# Residue replacements in a minibinder against glutaredoxin

The starting design is a 76-residue helical minibinder that lays its first and third helices against its target, glutaredoxin. None of these binders has been made or assayed, so all structures and binding effects are predictions.

Target sequence: MDTIDTIKEQIGNNPVLIYMKGAPNAPQCGFSARAVQALMACGEKFAYVDILQNPDIRTELPKYANWPTFPQLWIDGELVGGSDIIAELHESGELATMIKAVAKA

Starting design: GPDERGRRSLSERDLTDALRAYIERLRRRAVRELARARGGPEAALARFRADGDEDLVEAALQYLYSRARLRRRRRR

Modelled complex:
């Protein structure tokens, strides 16, 4: 299965998915750490992909998404944004609302 | 904060907080450099790349892409 098909499958099968540098319990970049802390504070389940362990995805996802940075948060098959947007949505309470809405589906 | 005589092991939360503080400083630097850049954001990014400052490139891109997306959300 090629890398783009893998990305489509990951995004389609996981209602809340973050692509990040490292893992939620061991983030490897400050931008990823900030983003995943915000997600964990919402209290709902989410999936992740550590792009340091997946170099093909690290190369292809920015092109596919037209978004050059990590982390990338995907909800219900759509790109929400990167670290700055995730932080803003968390501060406003909107992130929790979006994630809870998908968890009920 | 810890003093030089204190025994304080870093927790996972402490390490995460340090990483966050670093990227906040880096982000503020990127915003300042972008605001002062002659030739606009593209010229600034080219300079950061030529200097090999990969962290600054990433911070600048995070800011620029996020700002553009947020402006679209608030467009009248």
């Amino acid at each position: 299965m090629d890398t783009i098909d893998t990305i489509k499958e990951q995004i389609g099968n996981n209602p809340v998915l973050i692509y990040m540098k490292g893992a939620p319990n061991a983030p490897q970049c400050g931008f990823s750490a900030r983003a995943v802390q915000a997600l964990m504070a919402c209290g709902e389940k989410f999936a992740y992909v550590d792009i340091l362990q997946n170099p093909d995805i690290r190369t292809e996802l920015p092109k596919y998404a037209n978004w050059p940075t990590f982390p990338q948060l995907w909800i219900d098959g759509e790109l929400v944004g990167g670290s700055d947007i995730i932080a803003e949505l968390h501060e406003s309470g909107e992130l929790a609302t979006m994630i809870k809405a998908v968890a009920k589906a | 904060g810890p003093d030089e005589r204190g025994r304080r092991s870093l927790s996972e939360r402490d390490l995460t907080d340090a990483l966050r503080a670093y990227i906040e400083r880096l982000r503020r630097r990127a915003v300042r450099e972008l605001a002062r850049a002659r030739g606009g954001p593209e010229a600034a990014l080219a300079r950061f790349r030529a200097d090999g400052d990969e962290d600054l490139v990433e911070a600048a891109l995070q800011y620029l892409y996020s700002r553009a997306r947020l402006r679209r959300r608030r467009r009248r």

On binder helix 1, Ile23 and Leu26 cover target Phe31, while Arg20, Glu24 and Arg27 make polar contacts with target Gln37, Arg34 and Asp84, respectively. Helix 3 runs from target Lys21 and Phe31, past the loop spanning Trp67 to Phe70, to Ile85 and Glu94.

Every replacement is in the binder. Each mutant is built from, and compared with, the best design so far, called the template.

## 1. E24D and A59L

Binder Glu24 forms a salt bridge with target Arg34, and binder Ala59 rests against target Phe31. With both replaced, predicted binding is reduced, and the mutant cannot be placed reliably. Aspartate may fall short of the arginine, or leucine may crowd the ring; the two effects cannot be separated.

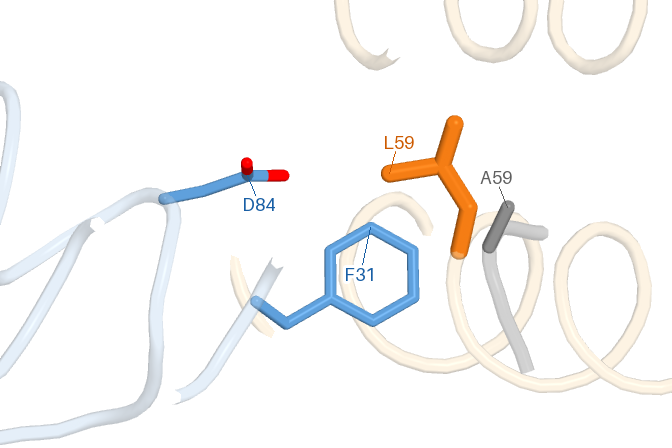
A59L near target Phe31 and Asp84, with the old side chain gray, the new one orange and target residues blue. These views use one predicted model apiece and draw its polar contacts as dashes; only those that persist from model to model count as bonds in the text.

## 2. E12K

Binder Glu12 only grazes target Asn25. Reversing its charge leaves predicted binding essentially unchanged, and the template stays. The lysine finds no lasting partner, as suits a peripheral site. Contacts with target Pro68 and Glu94 lapse elsewhere without evident cost.

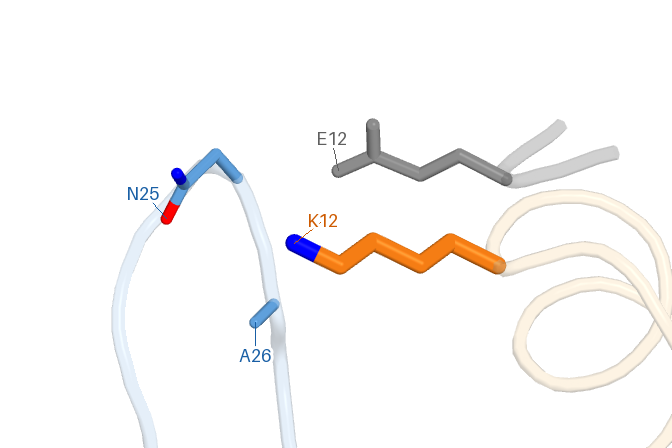
E12K beside target Asn25 and Ala26.

## 3. L45F and S66E

Binder Leu45, on helix 2, has no regular contact with the target, whereas Ser66 on helix 3 touches target Ile85. The modelled interface deteriorates. No dependable pose emerges, so contacts cannot show whether the bulkier ring or the new charge is responsible.

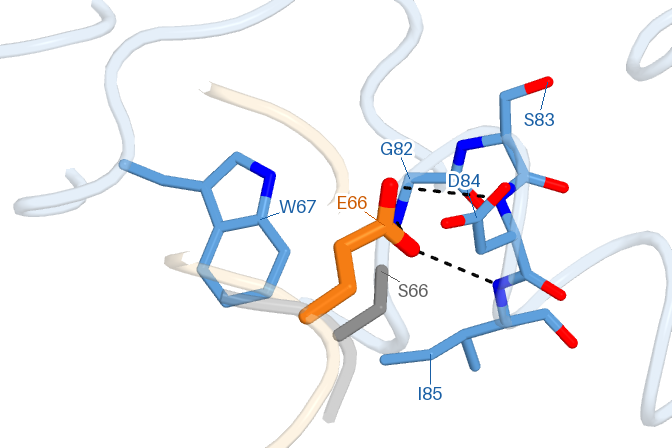
S66E with target Trp67 and Gly82 through Ile85.

## 4. Q62H

Binder Gln62 lies against target Phe31 and Thr69, hydrogen bonding to Thr69 and to the target backbone at Phe70 and Ser83. Predicted affinity stays about level, and the replacement is not kept. Histidine retains the packing and the Phe70 bond, suggesting that another hydrogen-bonding side chain can serve here.

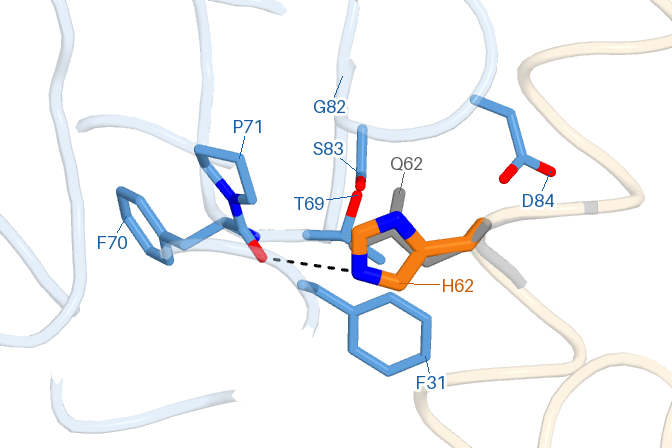
Q62H among target Phe31, Thr69, Phe70 and Ser83.

## 5. R20S

Binder Arg20 leans on target Arg34 and hydrogen bonds to target Gln37. Serine brings neither a predicted gain nor a loss, so the template stands. The short side chain makes no persistent target contact. The arginine's contacts may be worth little, or be offset by its proximity to another positive charge.

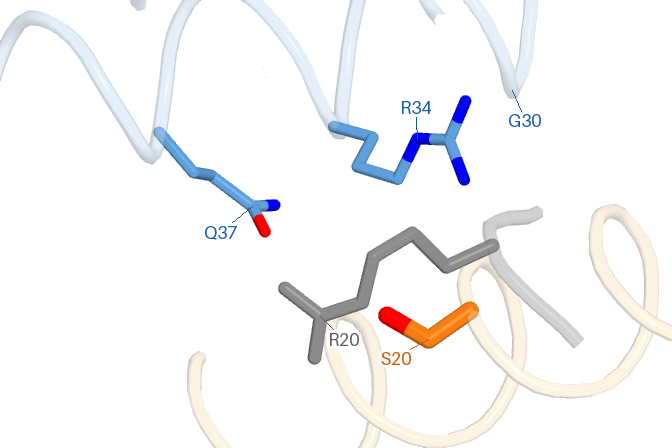
R20S opposite target Gly30, Arg34 and Gln37.

## 6. D14E and S66E

Binder Asp14 has no stable partner on the target, and binder Ser66 meets only target Ile85. The pair gives a large predicted gain, and this mutant becomes the template.

Binder Glu14 remains outside the interface. Binder Glu66 reaches target Trp67 and hydrogen bonds to the target backbone from Gly82 through Ile85, where a helix begins. Free amide groups at a helix start suit a carboxylate, which probably outweighs repulsion from target Asp84. Binder Leu19 also gains contact with target Gln28 and Cys29. The contacts point to S66E, and by inference to L45F as the liability in mutant 3, although neither mutant isolates one replacement.

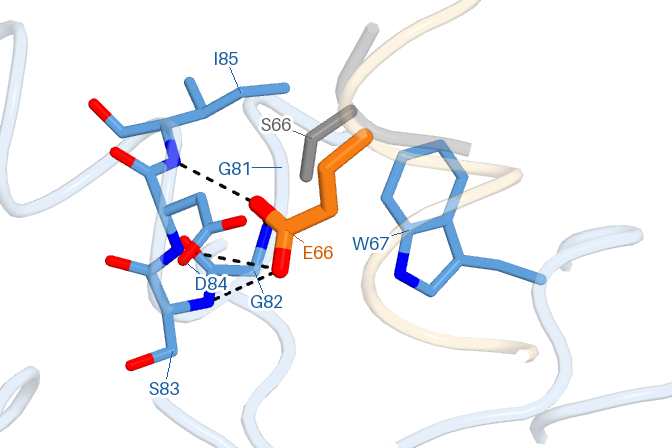
S66E alongside target Trp67 and Gly81 through Ile85.

## 7. E12K and E58H

Binder Glu12 brushes target Asn25 and Ala26, while binder Glu58 forms a salt bridge with target Lys21. The modelled interaction gets much weaker, with no trustworthy pose. Because E12K alone is tolerated in the starting design, loss of the salt bridge is the likelier cause.

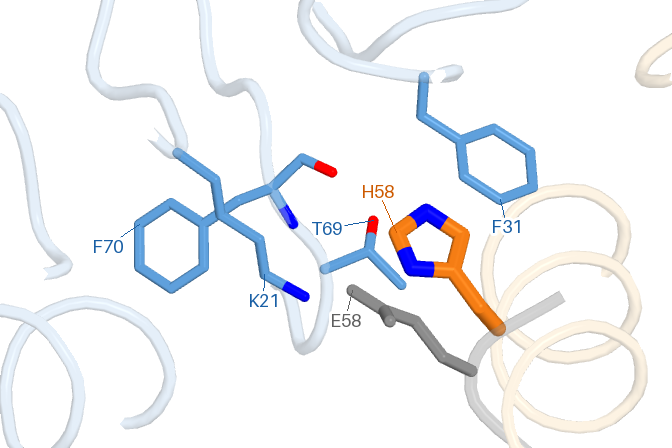
E58H near target Lys21, Phe31 and Thr69.

## 8. I23V

Binder Ile23 sits on target Gly30 and Phe31. Predicted binding is improved with valine, which is carried forward. One carbon smaller, it keeps both contacts, and binder Arg27 now also meets target Phe31. The reduced bulk may let helix 1 settle more closely around the ring.

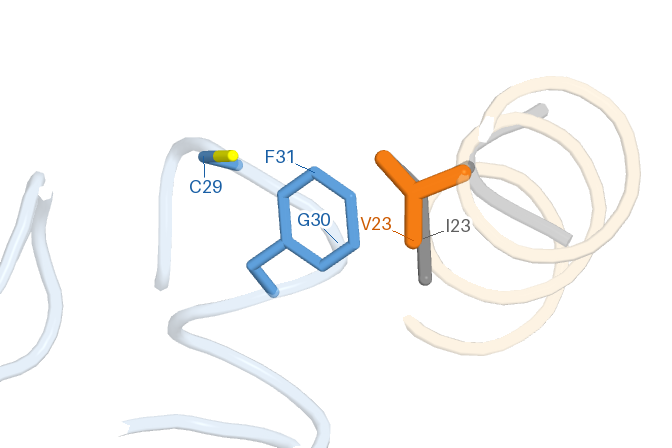
I23V beside target Cys29, Gly30 and Phe31.

## 9. Q62D

In this template, binder Gln62 touches target Phe31 and hydrogen bonds to target Thr69. The mutant's predicted affinity is lower. Aspartate still bonds to the threonine, but it loses the ring and brings a negative charge near target Asp84. Shorter reach and repulsion may both contribute.

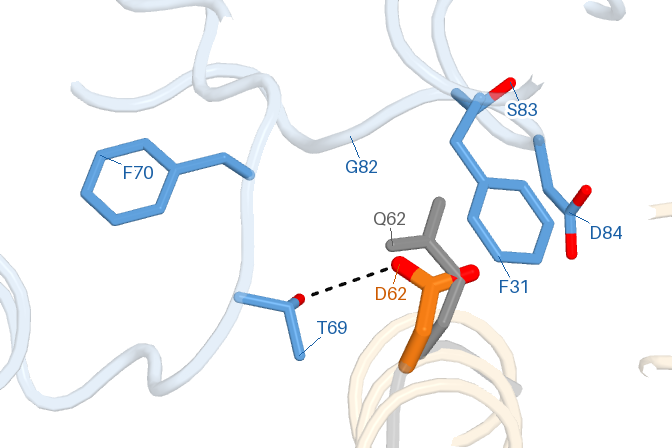
Q62D with target Phe31, Thr69 and Asp84.

## 10. E66S

Binder Glu66 contacts target Trp67 and holds the target backbone from Gly82 through Ile85. Restoring serine causes a predicted loss, so glutamate stays. Serine touches only target Ile85, and the salt bridge from binder Arg74 to target Glu88 also disappears. This single replacement supports a contribution from the glutamate, probably through its backbone hydrogen bonds.

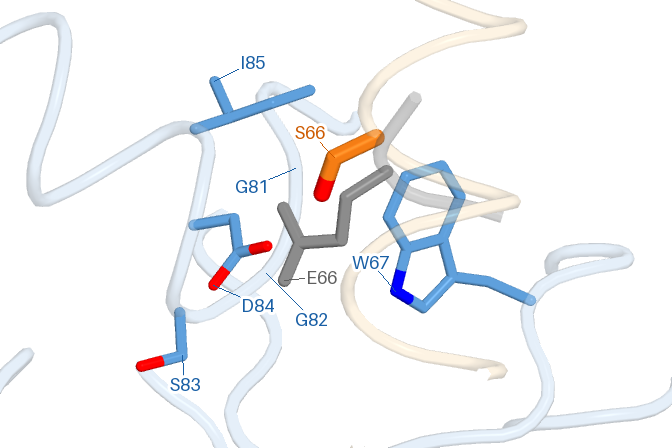
E66S next to target Trp67 and Gly81 through Ile85.

## 11. L19S and R74D

Binder Leu19 rests on target Gln28, and binder Arg74 pairs with target Glu88. The modelled interface deteriorates sharply, leaving the binder's placement uncertain. Serine removes nonpolar surface, and aspartate could turn attraction into repulsion, but their shares are unknown.

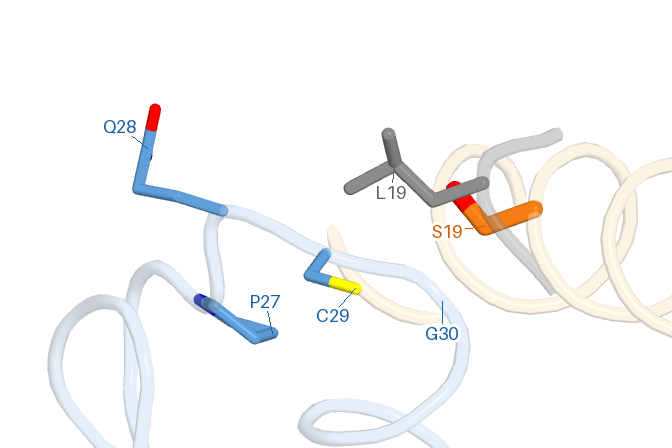
L19S by target Pro27, Gln28, Cys29 and Gly30.

## 12. L70N

Binder Leu70 makes a hydrophobic contact with target Ile85. With asparagine, predicted binding is greatly reduced. The new side chain still touches that isoleucine and even adds a hydrogen bond to target Glu88. A bond that must compete with water is probably poor compensation for leucine's nonpolar packing.

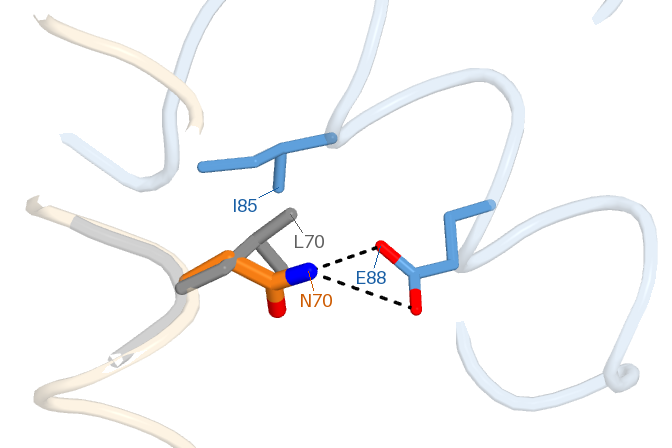
L70N with target Ile85 and Glu88.

## 13. R20Y and V23L

Binder Arg20 contacts target Ala33, Arg34 and Gln37, and binder Val23 covers target Gly30 and Phe31. A large predicted loss follows.

The pose shifts. Tyrosine touches only target Arg34, which leucine now reaches as well. Target Phe31 exchanges binder Arg27 and Ala59 for binder Leu26 and Glu58. Either larger side chain might displace helix 1.

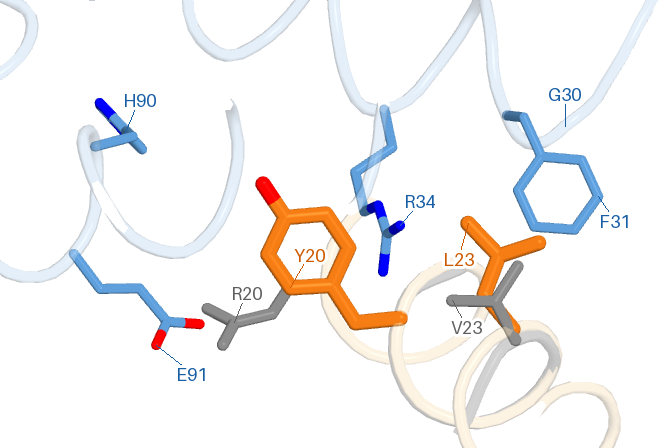
R20Y and V23L near target Gly30, Phe31 and Arg34, with the old binder laid onto the new pose.

## 14. R69F

Binder Arg69 lies against target Trp67 and Ile85 and hydrogen bonds to the backbone of target Leu79. Predicted affinity is far lower. Phenylalanine keeps the packing and adds target Val80, but its ring cannot donate the hydrogen bond. The bond from binder Glu66 to target Gly82 and the salt bridge to target Glu88 also go. The site appears to need arginine's polar tip as well as its bulk.

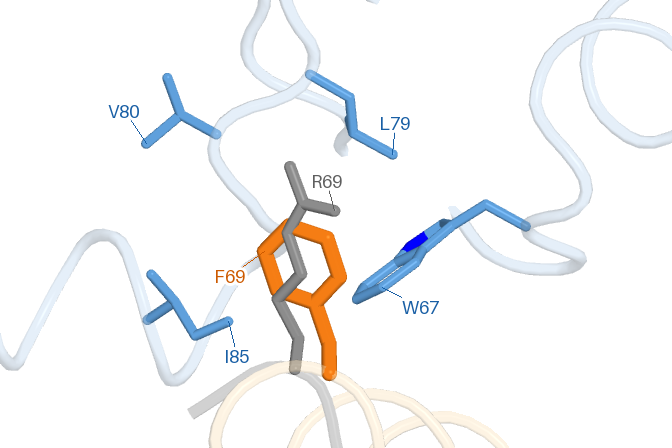
R69F among target Trp67, Leu79, Val80 and Ile85.

## 15. E12Y and V23L

Binder Glu12 skims target Asn25 and Ala26, while binder Val23 sits over target Gly30 and Phe31. The modelled interaction weakens markedly, and no reliable pose is found. V23L is shared with mutant 13, suggesting that leucine fits poorly, though neither mutant tests it alone.

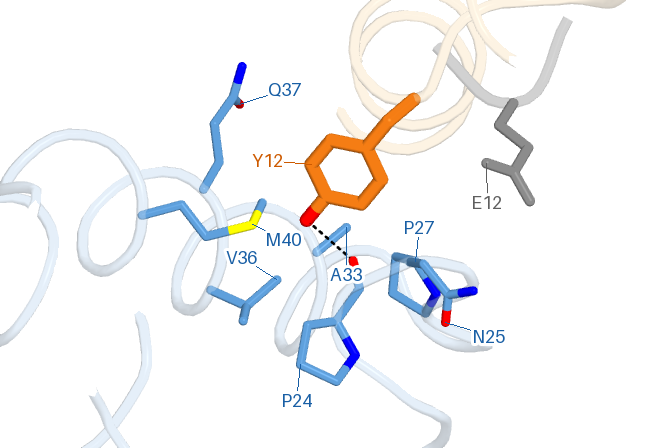
E12Y with target Pro24, Asn25, Pro27 and Gln37.

## 16. E58M and L61Y

Binder Glu58 pairs with target Lys21, and binder Leu61 touches target Pro68. Predicted binding is severely reduced, and the complex has no well-defined arrangement. As in mutant 7, the target lysine loses its acidic partner, but crowding by tyrosine could also be responsible.

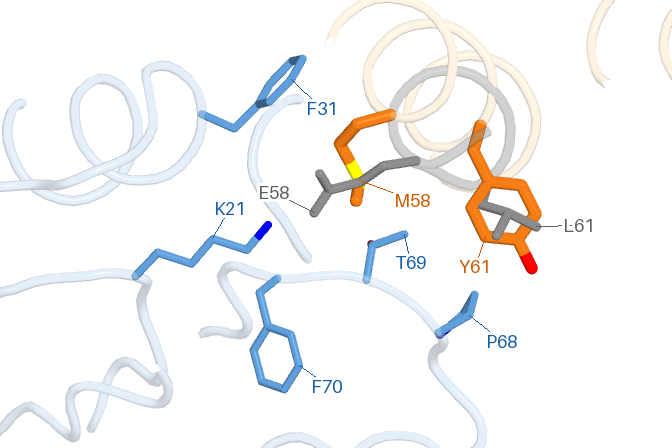
E58M and L61Y near target Lys21, Pro68 and Thr69.

## 17. L19A and Q62M

Binder Leu19 meets target Gln28, while binder Gln62 touches target Phe31 and bonds to target Thr69. The modelled interface deteriorates greatly. In a shifted pose, alanine only brushes target Gly30, Ala33 and Arg34. Methionine contacts target Phe31, Thr69 and Ser83 without hydrogen bonding. Losing either the polar anchor or the leucine's bulk may let the binder slide.

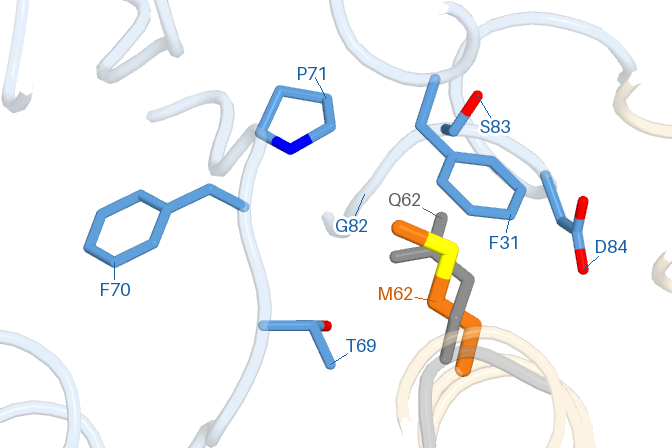
Q62M amid target Phe31, Thr69 and Ser83.

## 18. V23N and E66S

Binder Val23 lies on target Gly30 and Phe31, and binder Glu66 bonds to the target backbone from Gly82 through Ile85. The modelled interaction gets stronger, and both replacements enter the template.

Asparagine keeps valine's contacts and adds a hydrogen bond to the backbone of target Gly30. Serine touches target Asp84 and Ile85 without glutamate's bonds, while binder Gln62 gains a bond to the backbone of target Asp84. Since E66S alone gives a predicted loss on the same template, the gain is attributable to V23N, plausibly through its new bond.

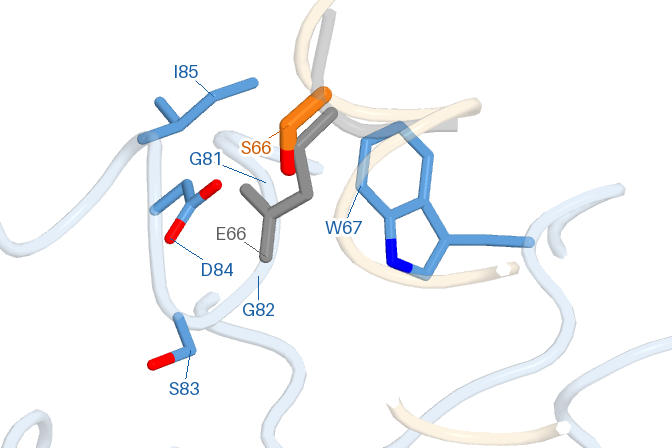
E66S facing target Trp67, Ser83, Asp84 and Ile85.

## The best design and what the target favors

Mutant 18 is the best overall, with a confidently modelled interface and much higher predicted affinity than the starting design. It differs from the start only by D14E and I23N, and D14E has no demonstrated role.

Final design: GPDERGRRSLSERELTDALRAYNERLRRRAVRELARARGGPEAALARFRADGDEDLVEAALQYLYSRARLRRRRRR

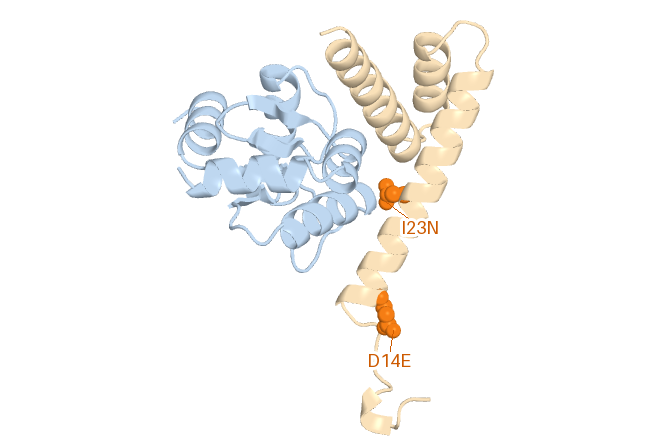
The final complex, with the target pale blue, the binder pale orange and side chains that differ from the start as orange spheres.

The predictions favor a binder that surrounds target Phe31 and hydrogen bonds to accessible target backbone. Binder position 23 prefers a compact side chain, especially asparagine, which both packs and bonds. Position 62 suits a neutral hydrogen-bond donor, either glutamine or, in the starting design, histidine. Glutamate at 66 is favored over serine alongside binder Val23, but it is untested with Asn23, where serine suffices.

Along binder helix 3, the predictions also favor arginine at 69 to reach the target backbone, hydrophobic leucine at 70 against target Ile85, and probably an acid at 58 facing target Lys21. Binder positions 12 and 20 tolerate lysine and serine, respectively, in the starting design.

The clearest binder choices to avoid are aspartate at 62, phenylalanine at 69 and asparagine at 70. Leucine at 23 or 59, a small residue at 19 and methionine at 62 also look unfavorable, although that evidence comes only from paired replacements.